Designing a minibinder against EthD

The starting design is a 94-residue minibinder that rests its second helix and a loop against the target, the ethyl tert-butyl ether degradation protein EthD from Pseudomonadota. All structures and binding changes described here are computed predictions, not experimental observations.

Target sequence: MHCLTVLYPPPDDPARFKDYYVKIHVPLAKQLPGLGSCAYGFPAPLGPGDAPFCVFTALFDSAEAMGQALQSEIGAKVAADVPNYSPKGAQLMHYAVEG

Starting binder sequence: SDLENARSLFAFAPGAEIEVEDGLVRIRLRAPREDADLRVAFVEHVLRKAYGIDDVRVEVRREGDDVISTLVFRVADLRRAMAERERERRERRQ

This is the structural model for those sequences.
């Protein structure tokens, strides 16, 4: 089991981010081939320090399945869509699921 | 500016070092050796498939346990990609 995680910094216009993300970007991301479950949220901090504005997680059967999703036509479209709602960028990471 | 446009195209991969000079865009990616191929392949894939930038050269250099990969393409191709993205945005809103 392998997880792809995306963190988004606070945008200048949170309402616009949320509207585009929920209505346009997430439906596109759900078309990723080999995608298992995915979820997103808008975290509140639980202590001092910065929280990301938005977190997306996606599970794949393996690192290889994740790689194939990223190399798909949908994968390219998902990546290229990020500037349309998060011009400040996105932090992407991946890890083998432990525990 | 061309630098700002390049940073916009690579919003999905922040932390990349971006340079625009002499009519070329250079994107430097650092990754551990075991991850370098995946990261370069992903960024190159987005360039080709989403942005239509096909003339991309990759220069690879090792620094200890890391690999530095530099993707190089023309500013003219960057400008064409930015124009096409603006056209697609307008069409989507119609």
């Amino acid at each position: 089991m392998h997880c792809l995680t995306v963190l988004y910094p606070p945008p200048d216009d949170p309402a616009r981010f949320k509207d585009y993300y929920v209505k346009i970007h997430v439906p596109l991301a759900k078309q990723l081939p080999g995608l298992g479950s995915c979820a997103y949220g808008f975290p509140a901090p639980l202590g001092p320090g910065d929280a990301p504005f938005c977190v997306f997680t996606a599970l794949f059967d393996s690192a290889e399945a994740m790689g194939q999703a990223l190399q798909s036509e949908i994968g390219a479209k998902v990546a290229a869509d990020v500037p349309n709602y998060s011009p400040k960028g996105a932090q992407l990471m991946h890890y083998a699921v432990e525990g | 500016s061309d630098l700002e446009n390049a940073r916009s195209l690579f919003a999905f991969a922040p932390g990349a070092e971006i340079e625009v000079e002499d009519g070329l865009v250079r994107i430097r990616l650092r990754a551990p050796r075991e991850d370098a191929d995946l990261r370069v392949a992903f960024v190159e894939h987005v360039l080709r498939k989403a942005y239509g930038i096909d003339d991309v050269r990759v220069e690879v250099r090792r620094e200890g346990d890391d690999v530095i990969s530099t993707l190089v393409f023309r500013v003219a191709d960057l400008r064409r990609a930015m124009a096409e993205r603006e056209r697609e945005r307008r069409e989507r809103r119609q």

On the binder's second helix, Ala41 and His45 hydrogen-bond to the target around Gln71, while Phe42, Val46, Ala50 and Tyr51 cover target Leu70, Ala76, Ala79 and Ala80. In the binder's loop, Ala11, Phe12 and Pro14 meet target Ala79, Val82, Pro83 and Ala90. From the third helix, Arg85 bonds to the backbone of target Ala80, and Arg89 lies near target Arg16. Each step makes substitutions in the parent, the best binder so far, and is judged against it.

Step 1. Does H45N bring about stronger binding than that of the parent?

Result: Yes, much stronger binding is predicted, and H45N is carried forward. His45 hydrogen-bonds to the backbone of target Gln71 and Ser72. Asn45 keeps those bonds and adds the backbone of target Leu70, although it gives up packing on target Ser72 and Ala76. A compact amide probably suits this stretch of backbone better than a ring does. Binder Asp35 also gains a hydrogen bond to target His94.

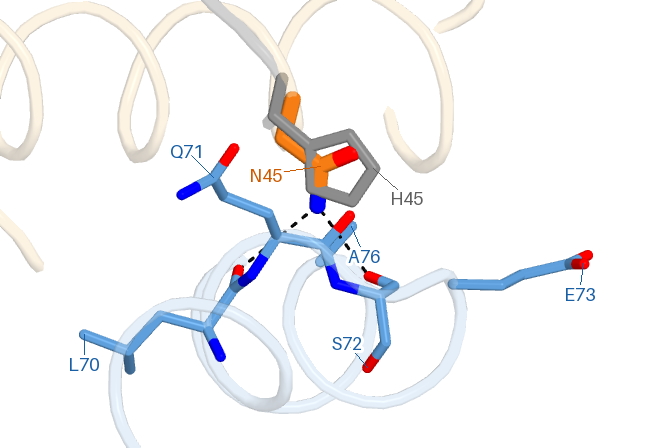
H45N, with the old side chain in gray, the new one in orange, and target residues including Leu70, Gln71 and Ser72 in blue. Each close-up shows one of several predicted models, with close polar atoms joined by dashes; the description keeps to bonds found in a majority of the models.

Step 2. How does R89Q alter the interaction between binder and target?

Result: It leaves the predicted interaction essentially unaltered, so the parent stays. In this parent, Arg89 hydrogen-bonds to target Asn84, and Gln89 does likewise. The bond apparently needs no positive charge.

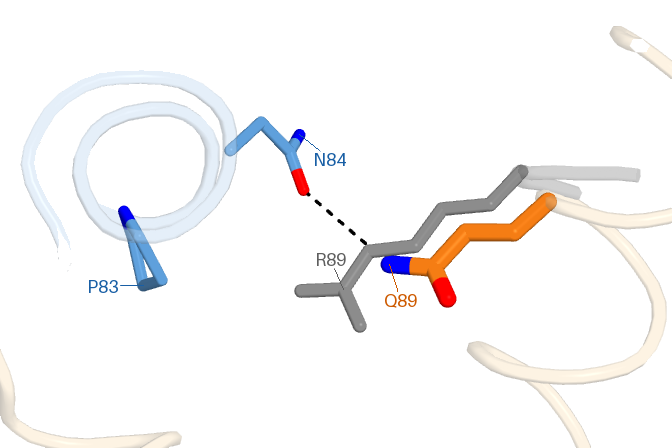
R89Q beside target Pro83 and Asn84.

Step 3. Is binding lost with K49R and R85F?

Result: No, the model predicts a gain, and both join the parent. On the second helix, Arg49 trades the lysine's hydrogen bond to the backbone of target Gln71 for packing on target Ser72, and still touches target Glu73. Phe85 replaces the arginine's hydrogen bonds to target Ala80 and Asn84 with packing on target Pro83 and Asn84. Binder Arg92 also settles against target Tyr20, while binder Arg93 nears the like-charged target Arg16. Aromatic rings often sit well on proline, but neither substitution can be credited alone.

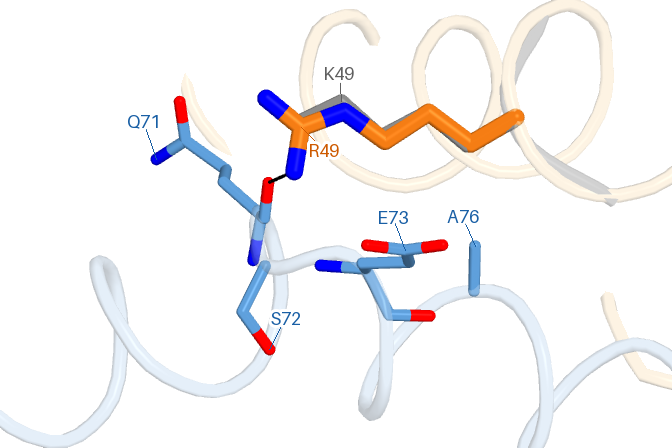
K49R with target Gln71, Ser72, Glu73 and Ala76.

Step 4. Does F12Y make binding stronger than the parent's?

Result: No, predicted binding weakens, and Phe12 is retained. Either ring lies against target Ala79 and Val82, so the added hydroxyl may be unwelcome on this nonpolar patch. Elsewhere, binder Asp35 loses its bond to target His94, and binder Val46 leaves target Ala80.

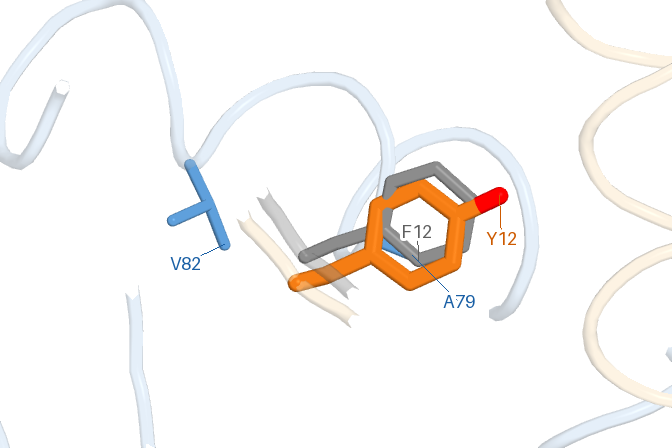
F12Y next to target Ala79 and Val82.

Step 5. What does R89E do to the interaction?

Result: The computed interaction is about the same, and the parent stands. Glu89 lacks the arginine's bond to target Asn84 and only grazes target Arg16, so the opposite charges form no salt bridge. Binder Arg92 gives up packing on target Tyr20 and bonds to target Asn84, which may compensate.

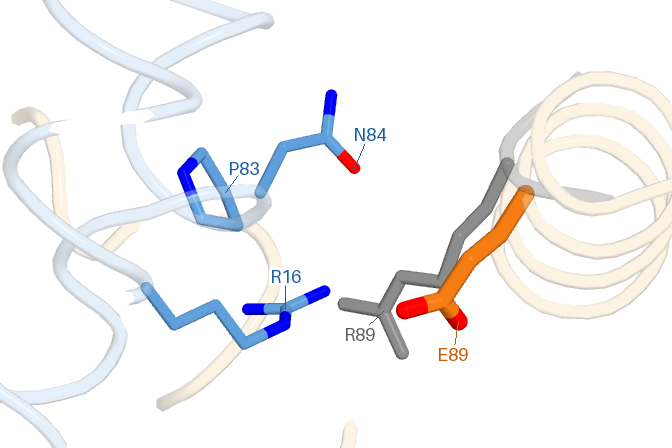
R89E with target Arg16, Pro83 and Asn84.

Step 6. Do P14K, L38I and R89K together cost any binding?

Result: No, predicted binding is roughly preserved, but none is adopted. Pro14 lies on target Ala90, Gln91 and Leu92, whereas Lys14 meets target Pro9, Gly89 and Ala90. It also bonds backbone to backbone with that alanine, plausibly using the NH that proline lacks. Ile38 rests on target Gly67, which the leucine only skims, and Lys89 exchanges the bond to target Asn84 for a place near the positive target Arg16. Gains and losses may cancel.

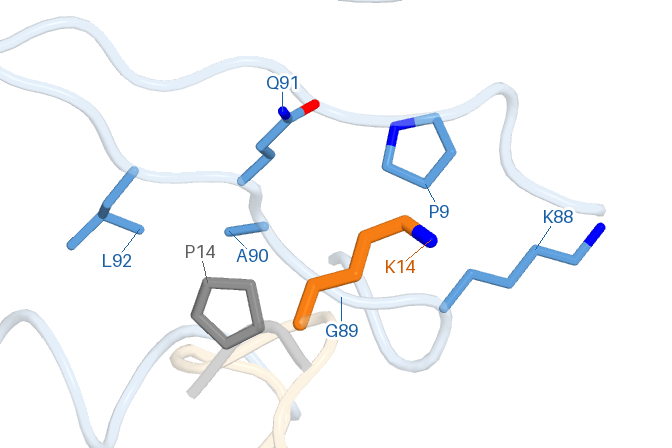
P14K near target Pro9 and Lys88 through Leu92.

Step 7. Do L9M, A11T and F85Q strengthen binding?

Result: No, binding weakens in the model, and the set is dropped. Thr11 keeps the alanine's contact with target Pro83 and adds target Val82, Pro87 and Gly89. However, Gln85 loses the ring's packing on target Pro83 and Asn84, and Met9 loses the leucine's faint touch on that proline. The missing ring is a plausible cause, though it is not tested separately.

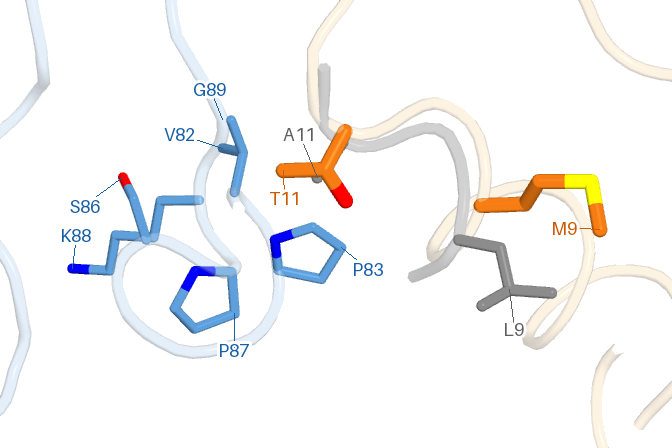
A11T and L9M with target residues including Val82, Pro83, Pro87 and Gly89.

Step 8. How does the interaction respond to N45D?

Result: The predicted interaction is greatly diminished, so Asn45 stays. Asp45 still touches target Gln71, but the hydrogen bonds to the backbone of target Leu70, Gln71 and Ser72 vanish. Aspartate has nearly the shape of asparagine, yet it is charged and has no side-chain NH to offer backbone carbonyls. This suggests that the site depends on hydrogen-bond donation.

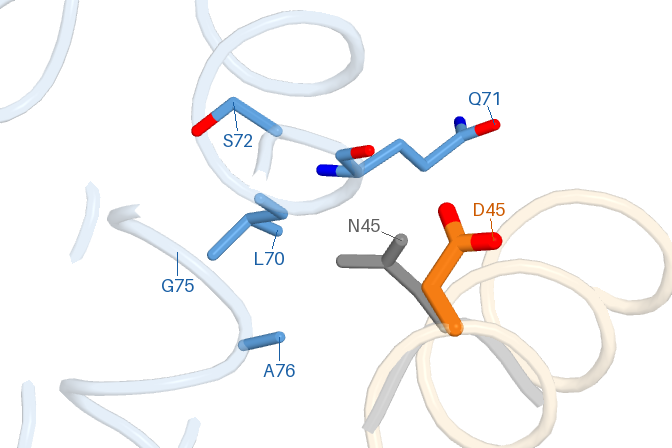
N45D among target Leu70, Gln71, Ser72, Gly75 and Ala76.

Step 9. Is binding lost with A50L, Y51F and R92K?

Result: Yes, predicted binding declines sharply, and all are discarded. In the parent, Ala50, Tyr51 and Arg92 contact target Ala76, Ala80 and Tyr20, respectively. The variant cannot be placed reliably on the target, so its contacts offer no explanation. Leucine might crowd the close fit between alanines, but that is conjecture.

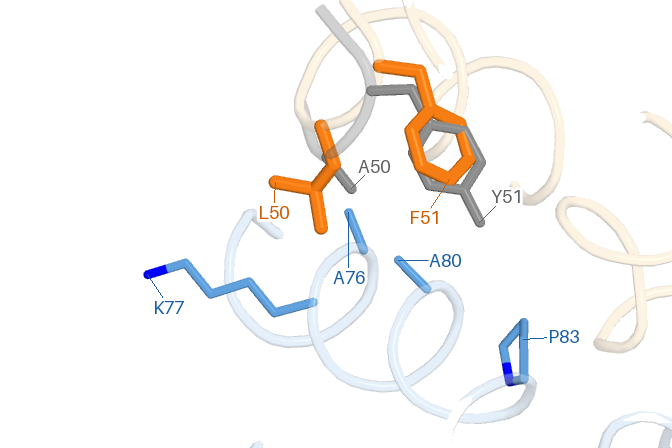
A50L and Y51F with target Ala76, Lys77, Ala80 and Pro83.

Step 10. Do S8D, R49T and R89K give tighter binding than the parent's?

Result: No, weaker binding is expected, and the parent is kept. Asp8, like the serine, hardly reaches target Pro83. Thr49 stays on target Glu73 but exchanges target Ser72 for Ala76, and Lys89 loses the bond to target Asn84. Because binder position 89 tolerates other changes, the shorter side chain at 49 or the new charge at 8 seems the likelier cause.

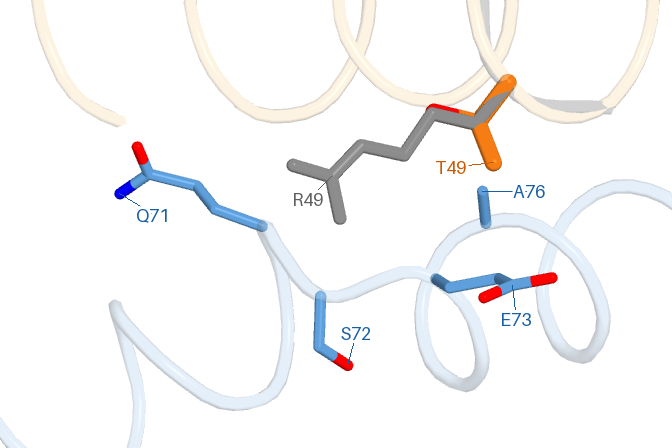
R49T beside target Gln71, Ser72, Glu73 and Ala76.

Step 11. How do N45Q, A50D and R92K alter the interaction?

Result: The modelled interaction is severely diminished, and none is kept. No trustworthy arrangement of the complex emerges, leaving only the parent's contacts as a guide. Gln45 may be too long to bond to the backbone of target Leu70 through Ser72, and Asp50 would put a charge against the nonpolar target Ala76. Lys92 might also disturb the contact with target Tyr20.

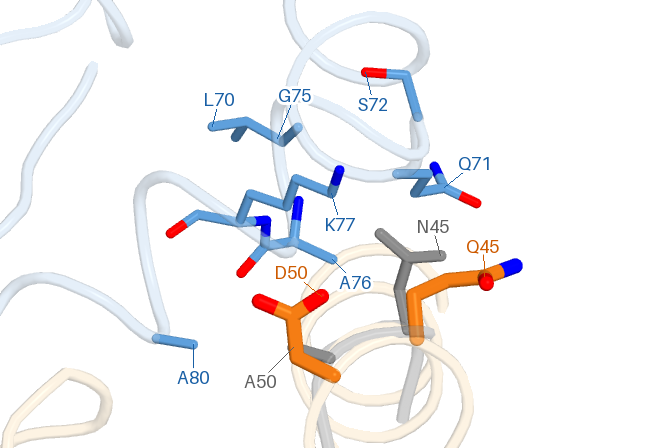
N45Q and A50D with target residues including Leu70, Gln71, Ser72 and Ala76.

Step 12. Does binding fall with F12Y and F42L?

Result: Yes, computed binding declines, so both phenylalanines remain. Tyr12 again meets target Ala79 and Val82. Phe42 spans target Leu70, Ala79 and Leu92, while the smaller Leu42 reaches only the first of these. That lost coverage may matter, but F12Y alone already lowers predicted binding, so the effect of F42L is uncertain.

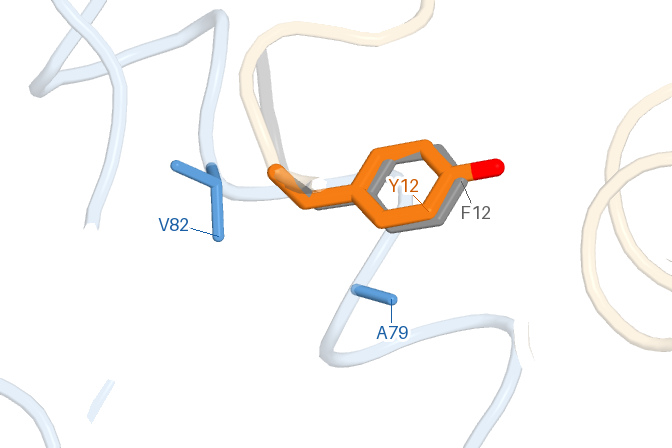
F12Y shown with target Ala79 and Val82.

Step 13. Do S8M, P14R and E88A bring about stronger binding?

Result: Yes, stronger binding is predicted, and this variant becomes the parent. On the first helix, Ser8 only brushes target Pro83, whereas the longer, nonpolar Met8 lies against target Pro83 and Pro87. Arg14 leaves target Gln91 and Leu92, makes the contacts seen for Lys14 in step 6, and adds a hydrogen bond to the backbone of target Lys88. Neither Glu88 nor Ala88 of the binder steadily touches the target. Wider coverage of the target's loop probably helps, though the individual shares are unknown.

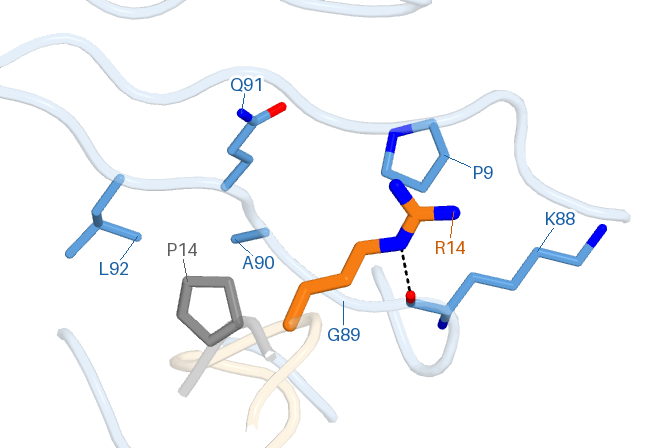
P14R near target Pro9 and Lys88 through Leu92.

Step 14. What effect does N5A have on the interaction?

Result: The predicted interaction is practically unchanged, and Asn5 stays. Neither side chain at this first-helix position makes lasting contact with the target, which likely explains the indifference.

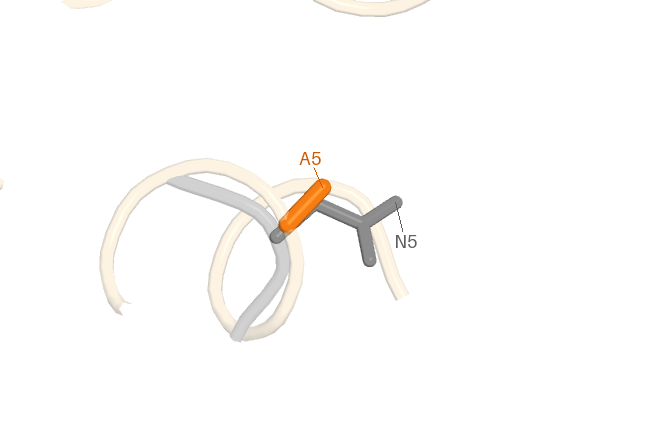
N5A, with no target residue near enough to be drawn.

Step 15. Is binding lost with R89Q in the present parent?

Result: No, it holds about level in the model, and the parent is unchanged. Arg89 now only skims target Pro83 and Asn84, and Gln89 only the latter. As in step 2, the position appears peripheral.

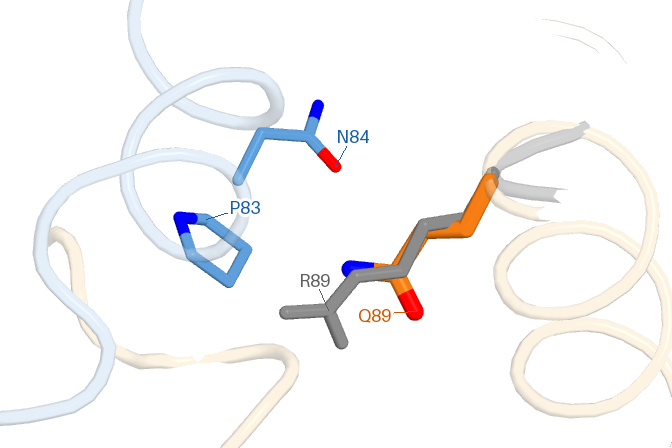
R89Q with target Pro83 and Asn84.

Step 16. Does R49G improve on the parent's binding?

Result: No, predicted binding weakens greatly, and Arg49 is retained. The arginine's packing on target Ser72 and Glu73 disappears, leaving Gly49 in faint contact with target Ala80. The binder shifts, and its Met8 and Ala11 come away from target Pro83. Glycine both removes the side chain and tends to destabilize helices, and either could unseat the interface.

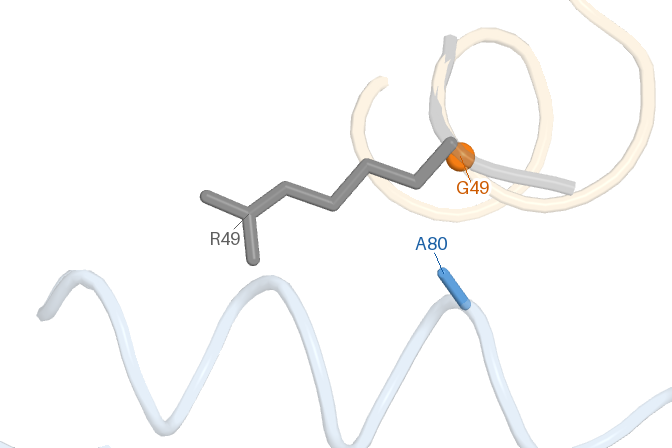
R49G with target Ala80, the old binder superimposed on the new pose.

Step 17. How do F12L, N45A and R92K change the interaction?

Result: The computed interaction is much diminished, and the set is rejected. Ala45 cannot make the asparagine's bonds to the target backbone. Leu12 keeps target Ala79 but swaps target Val82 for Leu92, and binder Met8 and Ala11 lose their packing on target Pro83. Lys92 stays on target Tyr20 and gains a salt bridge to target Asp81, evidently too little to compensate. Step 8 makes the loss of Asn45 a strong suspect, without proving it here.

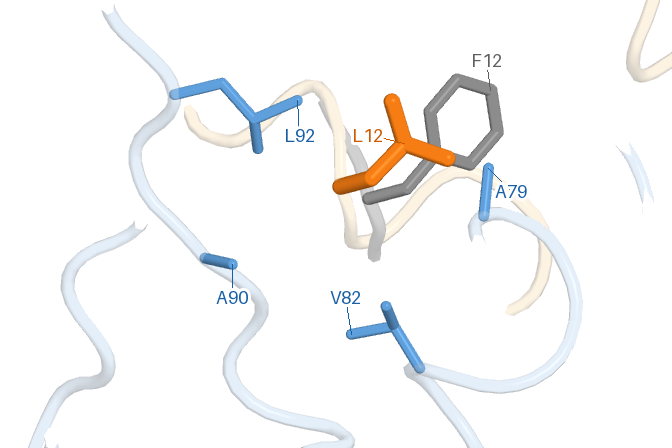
F12L among target Ala79, Val82, Ala90 and Leu92.

Step 18. Is any binding lost with L47M, Y51L and R93N?

Result: No, it is predicted to be about preserved, and the parent stands. Binder position 47 has no steady target contact with either side chain. Leu51 touches target Ala80 more lightly than the tyrosine does, but binder Val46 now packs there, and Asn93 removes a positive charge near target Arg16. These effects may offset one another.

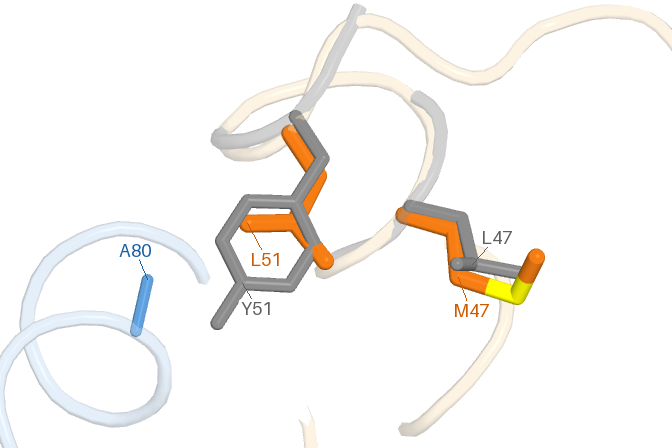
Y51L and L47M with target Ala80.

The best design overall comes from step 13. It carries S8M, P14R, H45N, K49R, R85F and E88A, and is predicted, with a confidently modelled interface, to bind far better than the starting design.

Final binder sequence: SDLENARMLFAFARGAEIEVEDGLVRIRLRAPREDADLRVAFVENVLRRAYGIDDVRVEVRREGDDVISTLVFRVADLRRAMAEFERARRERRQ

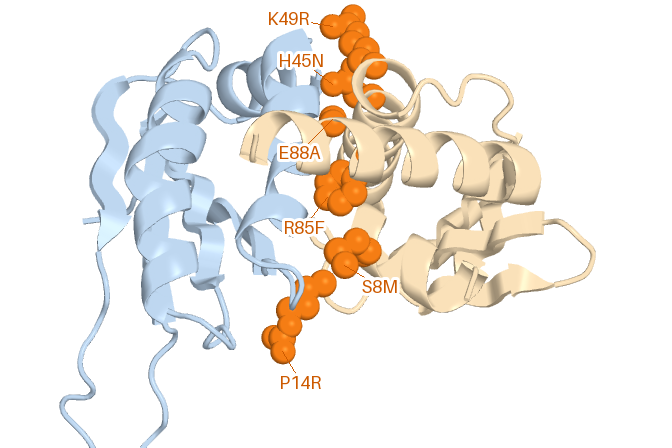
The whole final complex, with the target in pale blue, the binder in pale orange and side chains that differ from the start as orange spheres.

Against this target, the predictions most clearly favor a short, neutral amide at binder position 45, where asparagine bonds to the backbone of target Leu70, Gln71 and Ser72. They also favor a long side chain such as Arg49 across target Ser72 and Glu73, and the nonpolar ring of Phe12 on target Ala79 and Val82.

With less certainty, because the evidence comes from combined substitutions, they favor Phe42 over target Leu70, Ala79 and Leu92, a small Ala50 against target Ala76, hydrophobic Met8 and Phe85 around target Pro83, and Arg14 along target Lys88 to Ala90. Binder positions 5 and 89 appear tolerant. The predictions argue against aspartate at binder position 45, glycine at 49 and tyrosine at 12, and more tentatively against alanine or glutamine at 45 and bulk or charge at 50.